Engineer: The target is a polyketide cyclase from Deinococcus.
Target sequence: MHICTFKAQTHTTAQALWTLWTQSKHWPAWDTNLQEVTLDGAFKQGGTGTLVYQDGTRRTFTVIKLQVLESLVICISYARGTEVLVKRDLRQEGEVLHFEQDVTLSGTFLTKMMMGGHREILRDAARQQMQRTLDLLEGQRKPVGESSAYASTRQVGH
Starting binder, and so the first reference: SLERIRRAFAADPDSRRKLKSIERQRIPQPDGSTRTSYVVYDEDGSPLGLISAEEATEAEVREFVREFA

Here is the predicted structure of the unmutated complex.
């Protein structure tokens, strides 16, 4: 079940965003529901870790696909029998970095029928993460005048 | 098993057209165990879903496949 896709762009480098997305110590800065992230080893394809949320909830994650400076997919154990699949993509076009986050809730049909309220929760979290990420990227670069901060699109309503 | 999933996609042409790849993954569970699952990707590399082939019924596999049509 597709939840949302959010896109943004700004004047920054692919390396700046990739650092925020792949160094787990940075995750609480753009995902404010997190208190702590623990890796069981290196951040690599097949790598695993634990998310500790501000409310004390603990969830495991797995890096299921990793294409350096291009794309990653993370699987987060969510509710019993469900997973959240998060794809993060970036693409450098000259001085402008384009990036997006795609969120899918996966599980058995019966379990997903019981999770209707979770769509909005997951969508709002993903939107906040994108906005915080954009704010961090724009705060890291030297001011040169006007910032091109934007993009929230409703590309997919599945 | 992977073969069950592939047969279900073959039986649903609309979902089969969206299917690009199926990748096997070991997914840690909250209880400390590990579950073998299959991640289904579209042509854009977007994950369409994930299913545990060991725990899914034939009906659940068919519904999983139908959701991608």
């Amino acid at each position: 079940m597709h939840i949302c896709t959010f896109k943004a762009q700004t004047h920054t480098t692919a390396q700046a965003l990739w650092t925020l997305w792949t160094q787990s110590k940075h995750w609480p800065a753009w995902d404010t529901n997190l208190q702590e992230v623990t890796l069981d080893g290196a951040f690599k394809q097949g790598g695993t870790g634990t998310l500790v949320y501000q409310d004390g909830t603990r969830r495991t994650f797995t890096v299921i696909k990793l294409q350096v400076l291009e794309s990653l997919v993370i699987c987060i154990s969510y509710a019993r029998g469900t997973e959240v699949l998060v794809k993060r993509d970036l693409r450098q076009e000259g001085e402008v970095l384009h990036f997006e986050q795609d969120v899918t809730l996966s599980g058995t049909f019966l379990t997903k029928m019981m999770m209707g309220g979770h769509r909005e929760i997951l969508r709002d979290a993903a939107r906040q993460q994108m906005q915080r990420t954009l704010d961090l990227l724009e705060g890291q670069r030297k001011p040169v005048g006007e910032s091109s901060a934007y993009a929230s699109t409703r590309q997919v309503g599945h | 098993s992977l073969e069950r999933i592939r047969r279900a996609f073959a039986a649903d042409p609309d979902s089969r057209r969206k299917l690009k790849s199926i990748e096997r993954q070991r997914i840690p569970q909250p209880d400390g165990s590990t579950r073998t699952s299959y991640v289904v990707y579209d042509e854009d590399g977007s994950p369409l879903g994930l299913i545990s082939a060991e725990e899914a019924t034939e009906a659940e596999v068919r519904e999983f496949v139908r959701e991608f049509a």
Every structure and every binding outcome discussed here is a computer prediction; none has been measured.

Engineer: Step 1 is Pro47→Leu. Pro47 sits in the binder's loop between strands 2 and 3, packing on the target's Val73, Leu85 and Lys87, while its backbone hydrogen-bonds to Thr104. Better binder, worse binder, or equivalent?

Analyst: Worse binder, by prediction, so the reference stays as it is. The model no longer places the binder firmly enough to read contacts for Leu47. Both side chains are nonpolar, so the loss may come from giving up proline's rigid ring, which restrains the loop.

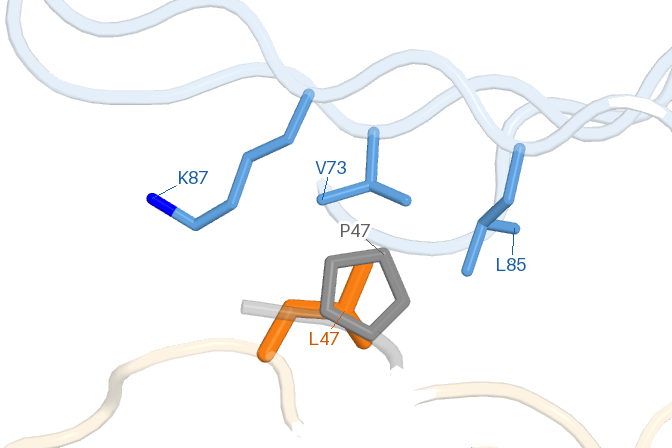
Pro47→Leu, with the old side chain in gray, the new one in orange and the target's Val73, Leu85 and Lys87 in blue. These views use one predicted model apiece and draw its polar contacts as dashes; a bond that most other predictions lack is treated as absent in the text.

Engineer: Step 2 pairs Arg26→Gln with Gln29→Met, both on strand 1. Arg26 only grazes the target's Thr62, and Gln29 only grazes Glu83. I need a binder at least as good as the reference. Does this variant clear that bar?

Analyst: No, it is predicted to fall short, and neither mutation is kept. Again there is no dependable placement to read. The old contacts were too slight to explain the drop, and the pair can't be separated here.

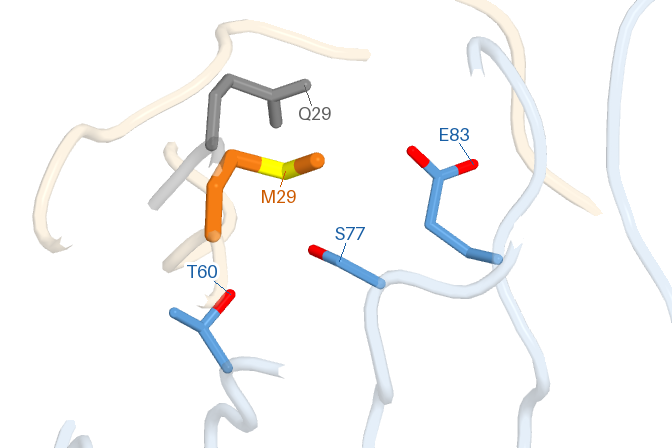
Gln29→Met, with the variant laid onto the earlier design's pose, near the target's Thr60, Ser77 and Glu83.

Engineer: Step 3 is Ser52→Leu, in the loop just after strand 3. Ser52 has no lasting contact with the target. Is leucine likely to make the binder stickier toward it?

Analyst: No, likely less sticky, and serine stays. The variant's pose is too uncertain to show what Leu52 does. One inference is that a greasy side chain in this loop finds no nonpolar partner on the target.

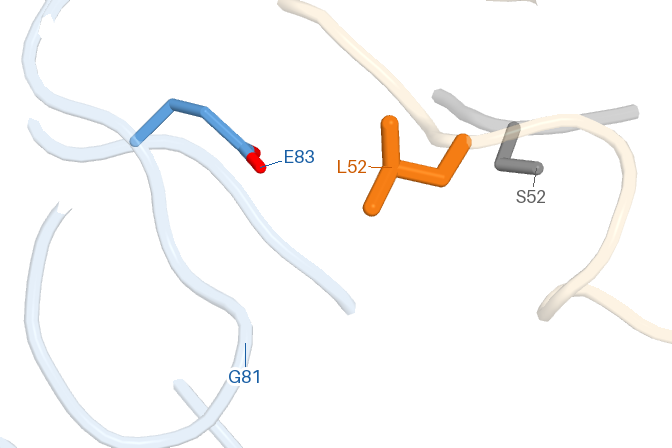
Ser52→Leu, with the target's Gly81 and Glu83.

Engineer: Step 4 is Pro28→Gln, on strand 1. Pro28 packs on the target's Thr48, and its backbone hydrogen-bonds to Thr60 and Ser77. Better, worse, or equivalent?

Analyst: Better binder, by prediction, so Gln28 enters the reference. It still packs on Thr48, while its backbone now bonds to Thr60 and Thr62 rather than Thr60 and Ser77. A polar side chain probably suits this threonine-rich surface better than proline does.

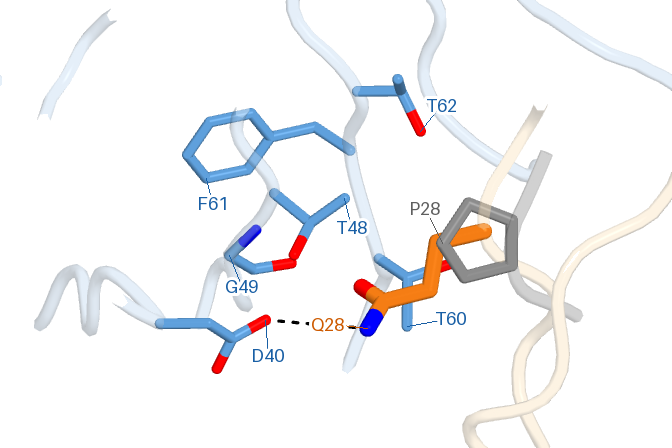
Pro28→Gln, with the target's Asp40, Thr48, Gly49, Thr60, Phe61 and Thr62.

Engineer: Step 5 changes two residues on helix 3, Glu63→Met and Glu67→Val. Glu63 packs on the target's Phe109 and its side chain hydrogen-bonds to that residue's backbone. Glu67 forms a salt bridge with Lys112. Does the double mutant at least equal the reference?

Analyst: No, it is expected to fall short, and both glutamates stay. Met63 keeps only a light touch on Phe109, and Val67 only brushes Met1 and Lys112. Losing negative charge beside a lysine is a plausible cause, though the two mutations were not tested apart.

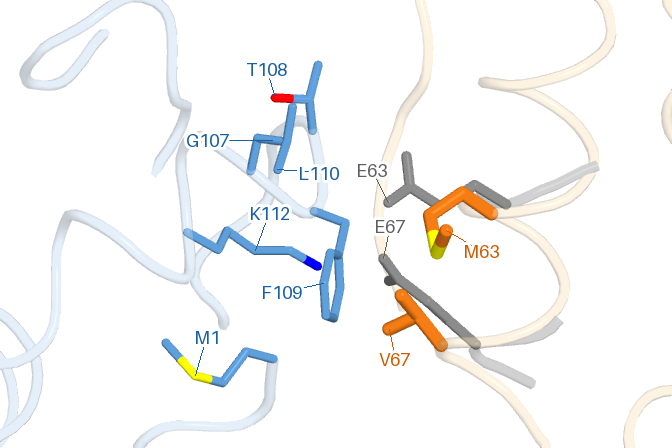
Glu63→Met and Glu67→Val, with the target's Met1, Gly107, Thr108, Phe109, Leu110 and Lys112.

Engineer: Step 6 returns to Ser52→Leu, now with Gln28 in the reference. Ser52 still has no lasting target contact. Is the binder likely to become stickier?

Analyst: No, likely less sticky, so serine stays. This time the pose can be read, and Leu52 makes no steady contact either. The contacts don't explain the loss, but an exposed greasy side chain with no partner remains a reasonable suspect.

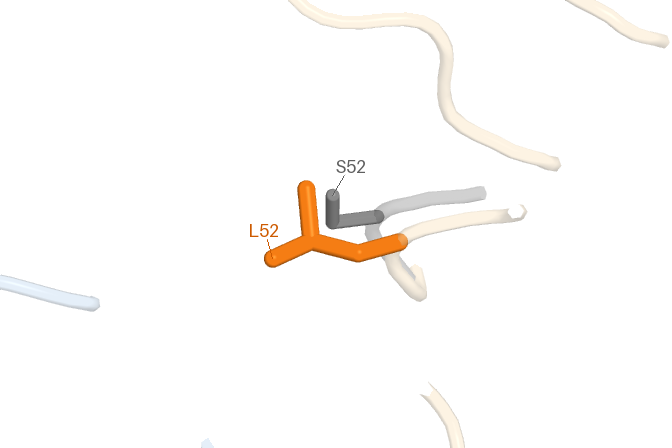
Ser52→Leu, with no target residue close enough to be drawn.

Engineer: Step 7 combines Gln25→Arg on strand 1 with Leu50→Lys on strand 3. Gln25 packs on the target's Ile64 and its side chain hydrogen-bonds to Ile64's backbone. Leu50 packs on Glu83, and its backbone bonds to Ser106. Better, worse, or equivalent?

Analyst: Much worse, by prediction, and neither is kept. No trustworthy pose remains. Swapping nonpolar Leu50 for a charged side chain may hurt, even with Glu83 nearby, but the blame can't be divided between the two.

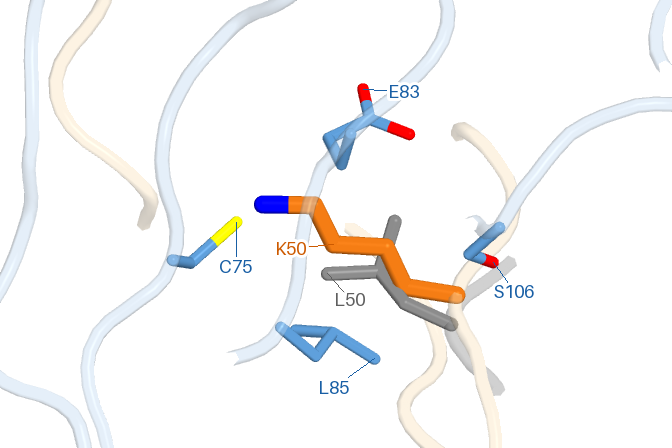
Leu50→Lys, with the variant laid onto the earlier design's pose, near the target's Cys75, Glu83, Leu85 and Ser106.

Engineer: Step 8 joins Ile27→Gln on strand 1 to Asp44→Gly in the loop after strand 2. Ile27 packs on the target's Cys75, and Asp44's backbone hydrogen-bonds to Lys87. Does this pair meet the bar?

Analyst: No, it is predicted to fall far short, and the reference is unchanged. The contacts can't be read with any confidence. A polar glutamine may be a poor replacement for isoleucine against Cys75, but the glycine could matter too.

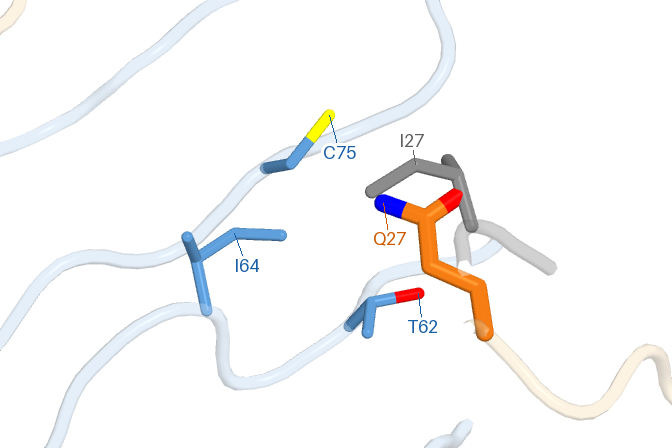
Ile27→Gln, with the target's Thr62, Ile64 and Cys75.

Engineer: Step 9 is Pro47→Val, at the loop position that packs on the target's Val73, Leu85 and Lys87 and bonds through its backbone to Thr104. Is valine likely to make the binder stickier?

Analyst: No, likely far less sticky, so proline stays. The placement is once more unreliable. Valine is smaller than leucine yet also loses, which fits the idea that proline's rigidity matters here more than side-chain bulk.

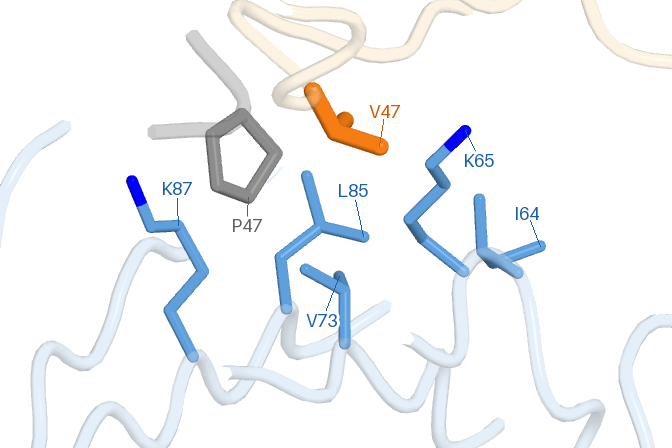
Pro47→Val, with the target's Ile64, Lys65, Val73, Leu85 and Lys87.

Engineer: Step 10 pairs Glu23→Asp on strand 1 with Leu50→Phe on strand 3. Glu23 forms a salt bridge with the target's Lys65. Leu50 packs on Glu83 and bonds through its backbone to Ser106. Better, worse, or equivalent?

Analyst: A far worse binder, by prediction, and neither is kept. No contacts can be read reliably. Aspartate keeps the charge and phenylalanine stays nonpolar, so altered size is the likelier problem, at one position or both.

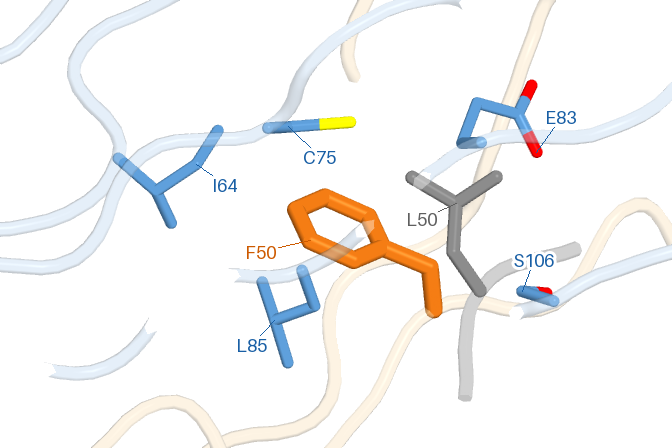
Leu50→Phe, with the target's Ile64, Cys75, Glu83, Leu85 and Ser106.

Engineer: Step 11 combines Gln25→Tyr on strand 1 with Pro30→Asn in the loop after it. Gln25 packs on the target's Ile64 and its side chain bonds to Ile64's backbone. Pro30 packs on Ser77. Does the variant at least match the reference?

Analyst: Yes, and it is predicted to surpass it, so both mutations are carried forward. Tyr25 still packs on Ile64 but gives up the hydrogen bond. Asn30 keeps its packing on Ser77, and its side chain now hydrogen-bonds to Thr60 and to the backbones of Thr60 and Ser77. Nearby, Ile27 also reaches Thr62, and Gln29's backbone bonds to Thr60. In exchange, Val39 loses its packing on Ile64, Pro47 its packing on Val73, and Asp44 its backbone bond to Lys87. Asparagine's polarity plausibly helps, but the pair shares the credit.

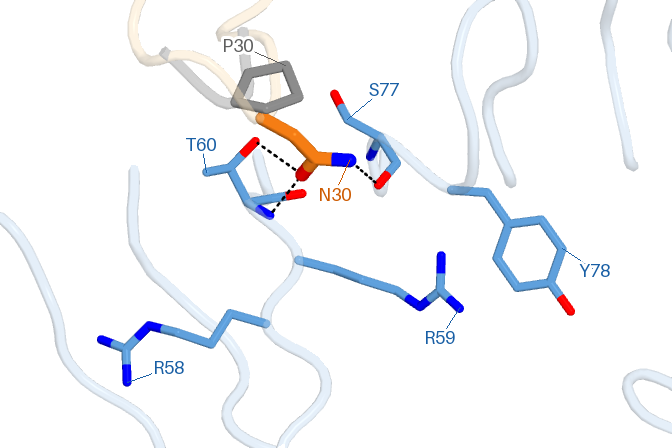
Pro30→Asn, with the target's Arg58, Arg59, Thr60, Ser77 and Tyr78.

Engineer: Step 12 is Leu50→Thr, on strand 3. Leu50 now packs on the target's Glu83 and Leu85, with its backbone bonded to Ser106. Is threonine likely to be stickier?

Analyst: No, likely less sticky, so leucine stays. Thr50 gains side-chain hydrogen bonds to Glu83 and Ser106, keeps the backbone bond and still packs on Leu85. Val39 even regains Ile64. The likely cost is leucine's larger nonpolar surface, which the added polar contacts don't seem to repay.

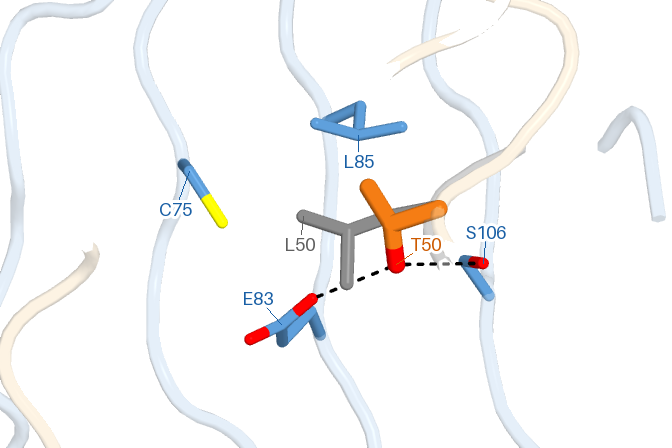
Leu50→Thr, with the target's Cys75, Glu83, Leu85 and Ser106.

Engineer: Step 13 pairs Gln29→Asn on strand 1 with Val39→Gln on strand 2. Gln29's backbone bonds to the target's Thr60, and Val39 lies lightly against Ile64 and Leu85. Better, worse, or equivalent?

Analyst: Much worse, by prediction, and neither is kept. The pose is too doubtful to interpret. A polar glutamine beside Ile64 and Leu85 is one possible cause, but this step alone can't assign it.

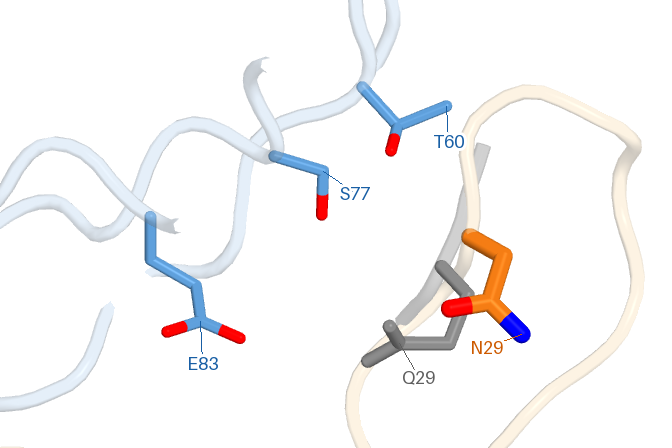
Gln29→Asn, with the target's Thr60, Ser77 and Glu83.

Engineer: Step 14 tries Gln29→Asn by itself, with the same backbone bond to Thr60 at stake. Does it clear the bar?

Analyst: Yes, it is predicted to match the reference, though without a gain Gln29 is retained. Asn29 keeps the backbone bond to Thr60, which doesn't depend on the side chain. That shifts suspicion for the previous step to Val39→Gln, alone or in combination.

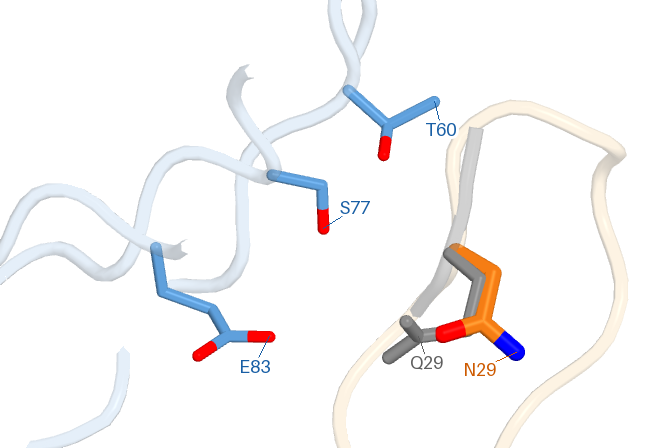
Gln29→Asn, with the target's Thr60, Ser77 and Glu83.

Engineer: Step 15 is Asp44→Gln, in the loop after strand 2. Asp44 now makes only marginal contact with the target's Lys87. Is glutamine likely to make the binder stickier?

Analyst: Yes, likely stickier, so Gln44 joins the reference. Yet its contact with Lys87 is just as marginal as before. The contacts don't explain the gain.

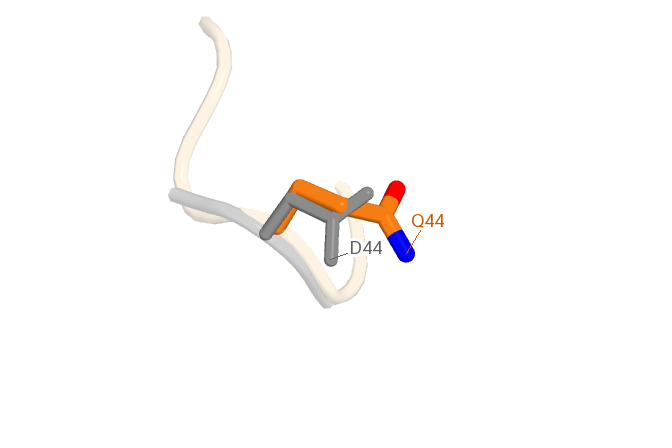
Asp44→Gln, with no target residue close enough to be drawn.

Engineer: Step 16 tries Ser52→Leu on this newer reference, where Ser52 still lacks a lasting target contact. Better, worse, or equivalent?

Analyst: Worse binder, by prediction, and serine stays. Leu52 lightly touches the target's Glu83, while the binder's Arg35 loses its salt bridge with that same residue. A greasy side chain is probably a poor trade for a charge pair.

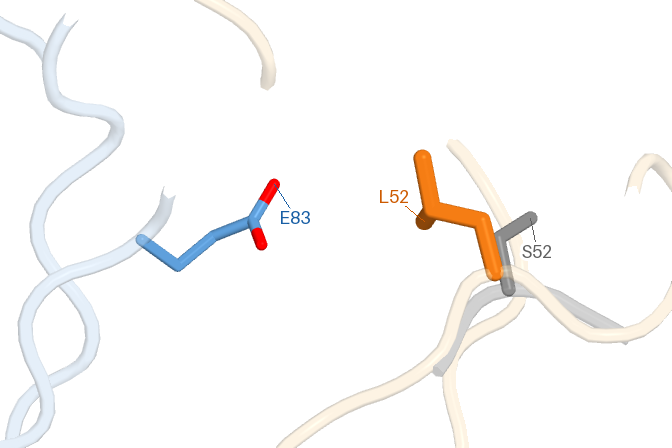
Ser52→Leu, with the target's Glu83.

Engineer: Step 17 is Ile5→Glu, on helix 1. Ile5 has no steady contact with the target. Does the glutamate variant at least equal the reference?

Analyst: No, it is predicted to fall far short, and isoleucine stays. Glu5 does find partners: it packs on Thr108, hydrogen-bonds through its side chain to Phe109's backbone, and forms a salt bridge with Lys112. Ala8 also packs on Phe109. But Glu67 loses its own salt bridge with Lys112, so that charge pairing is moved rather than added. This doesn't account for so large a drop; perhaps nonpolar Ile5 supports the binder's own fold.

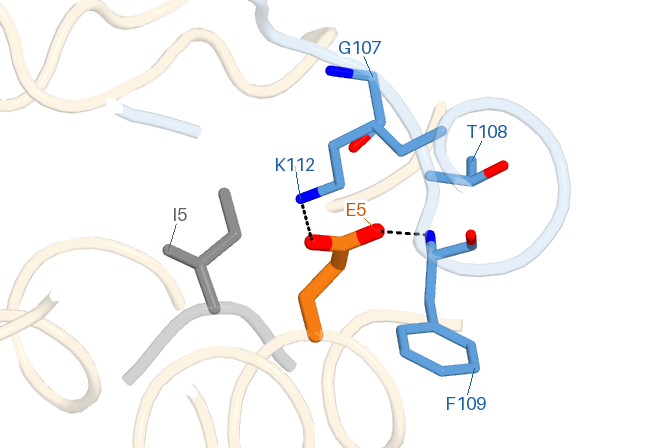
Ile5→Glu, with the old binder laid onto the new pose, near the target's Gly107, Thr108, Phe109 and Lys112.

Engineer: Which design stands as the overall best?

Analyst: The reference from step 15, carrying Gln25→Tyr, Pro28→Gln, Pro30→Asn and Asp44→Gln. It is predicted to bind far better than the starting design.
Best design: SLERIRRAFAADPDSRRKLKSIERYRIQQNDGSTRTSYVVYDEQGSPLGLISAEEATEAEVREFVREFA

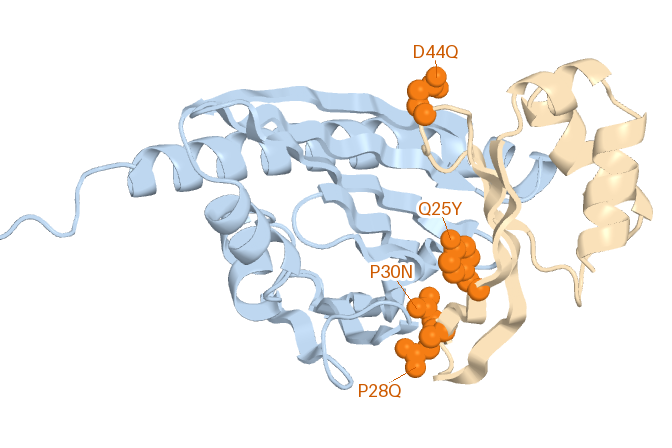
The whole final complex, with the target in pale blue, the binder in pale orange and the side chains that differ from the start as orange spheres.

Engineer: What does this target want from a binder?

Analyst: The predictions favor a strand 1 that lies along the target's Thr60 and Thr62, with polar side chains at 28 and 30. Gln28 helps on its own; Asn30 is supported only together with Tyr25, which packs on Ile64. Position 29 tolerates glutamine or asparagine, since its backbone makes the contact.

Keep nonpolar side chains at 27, against Thr62 and Cys75, and at 50, against Leu85. Lysine, phenylalanine and threonine all lose at 50, though only threonine was tried alone, and the case for Ile27 rests on a paired change. Keep Pro47, since leucine and valine both lose there.

Negative charge suits the target's lysines: Glu23 faces Lys65 and Glu67 faces Lys112, with Glu63 beside Phe109. The evidence for each comes from paired changes, so it is suggestive. Gln44 is favored for reasons the contacts don't show.

Avoid leucine at 52, which loses on every reference tried, and glutamate at 5, where new contacts with the target don't rescue the design. Be wary of a polar side chain at 39. A new contact is worth having only if it doesn't cost the binder one it already relies on, or its own fold.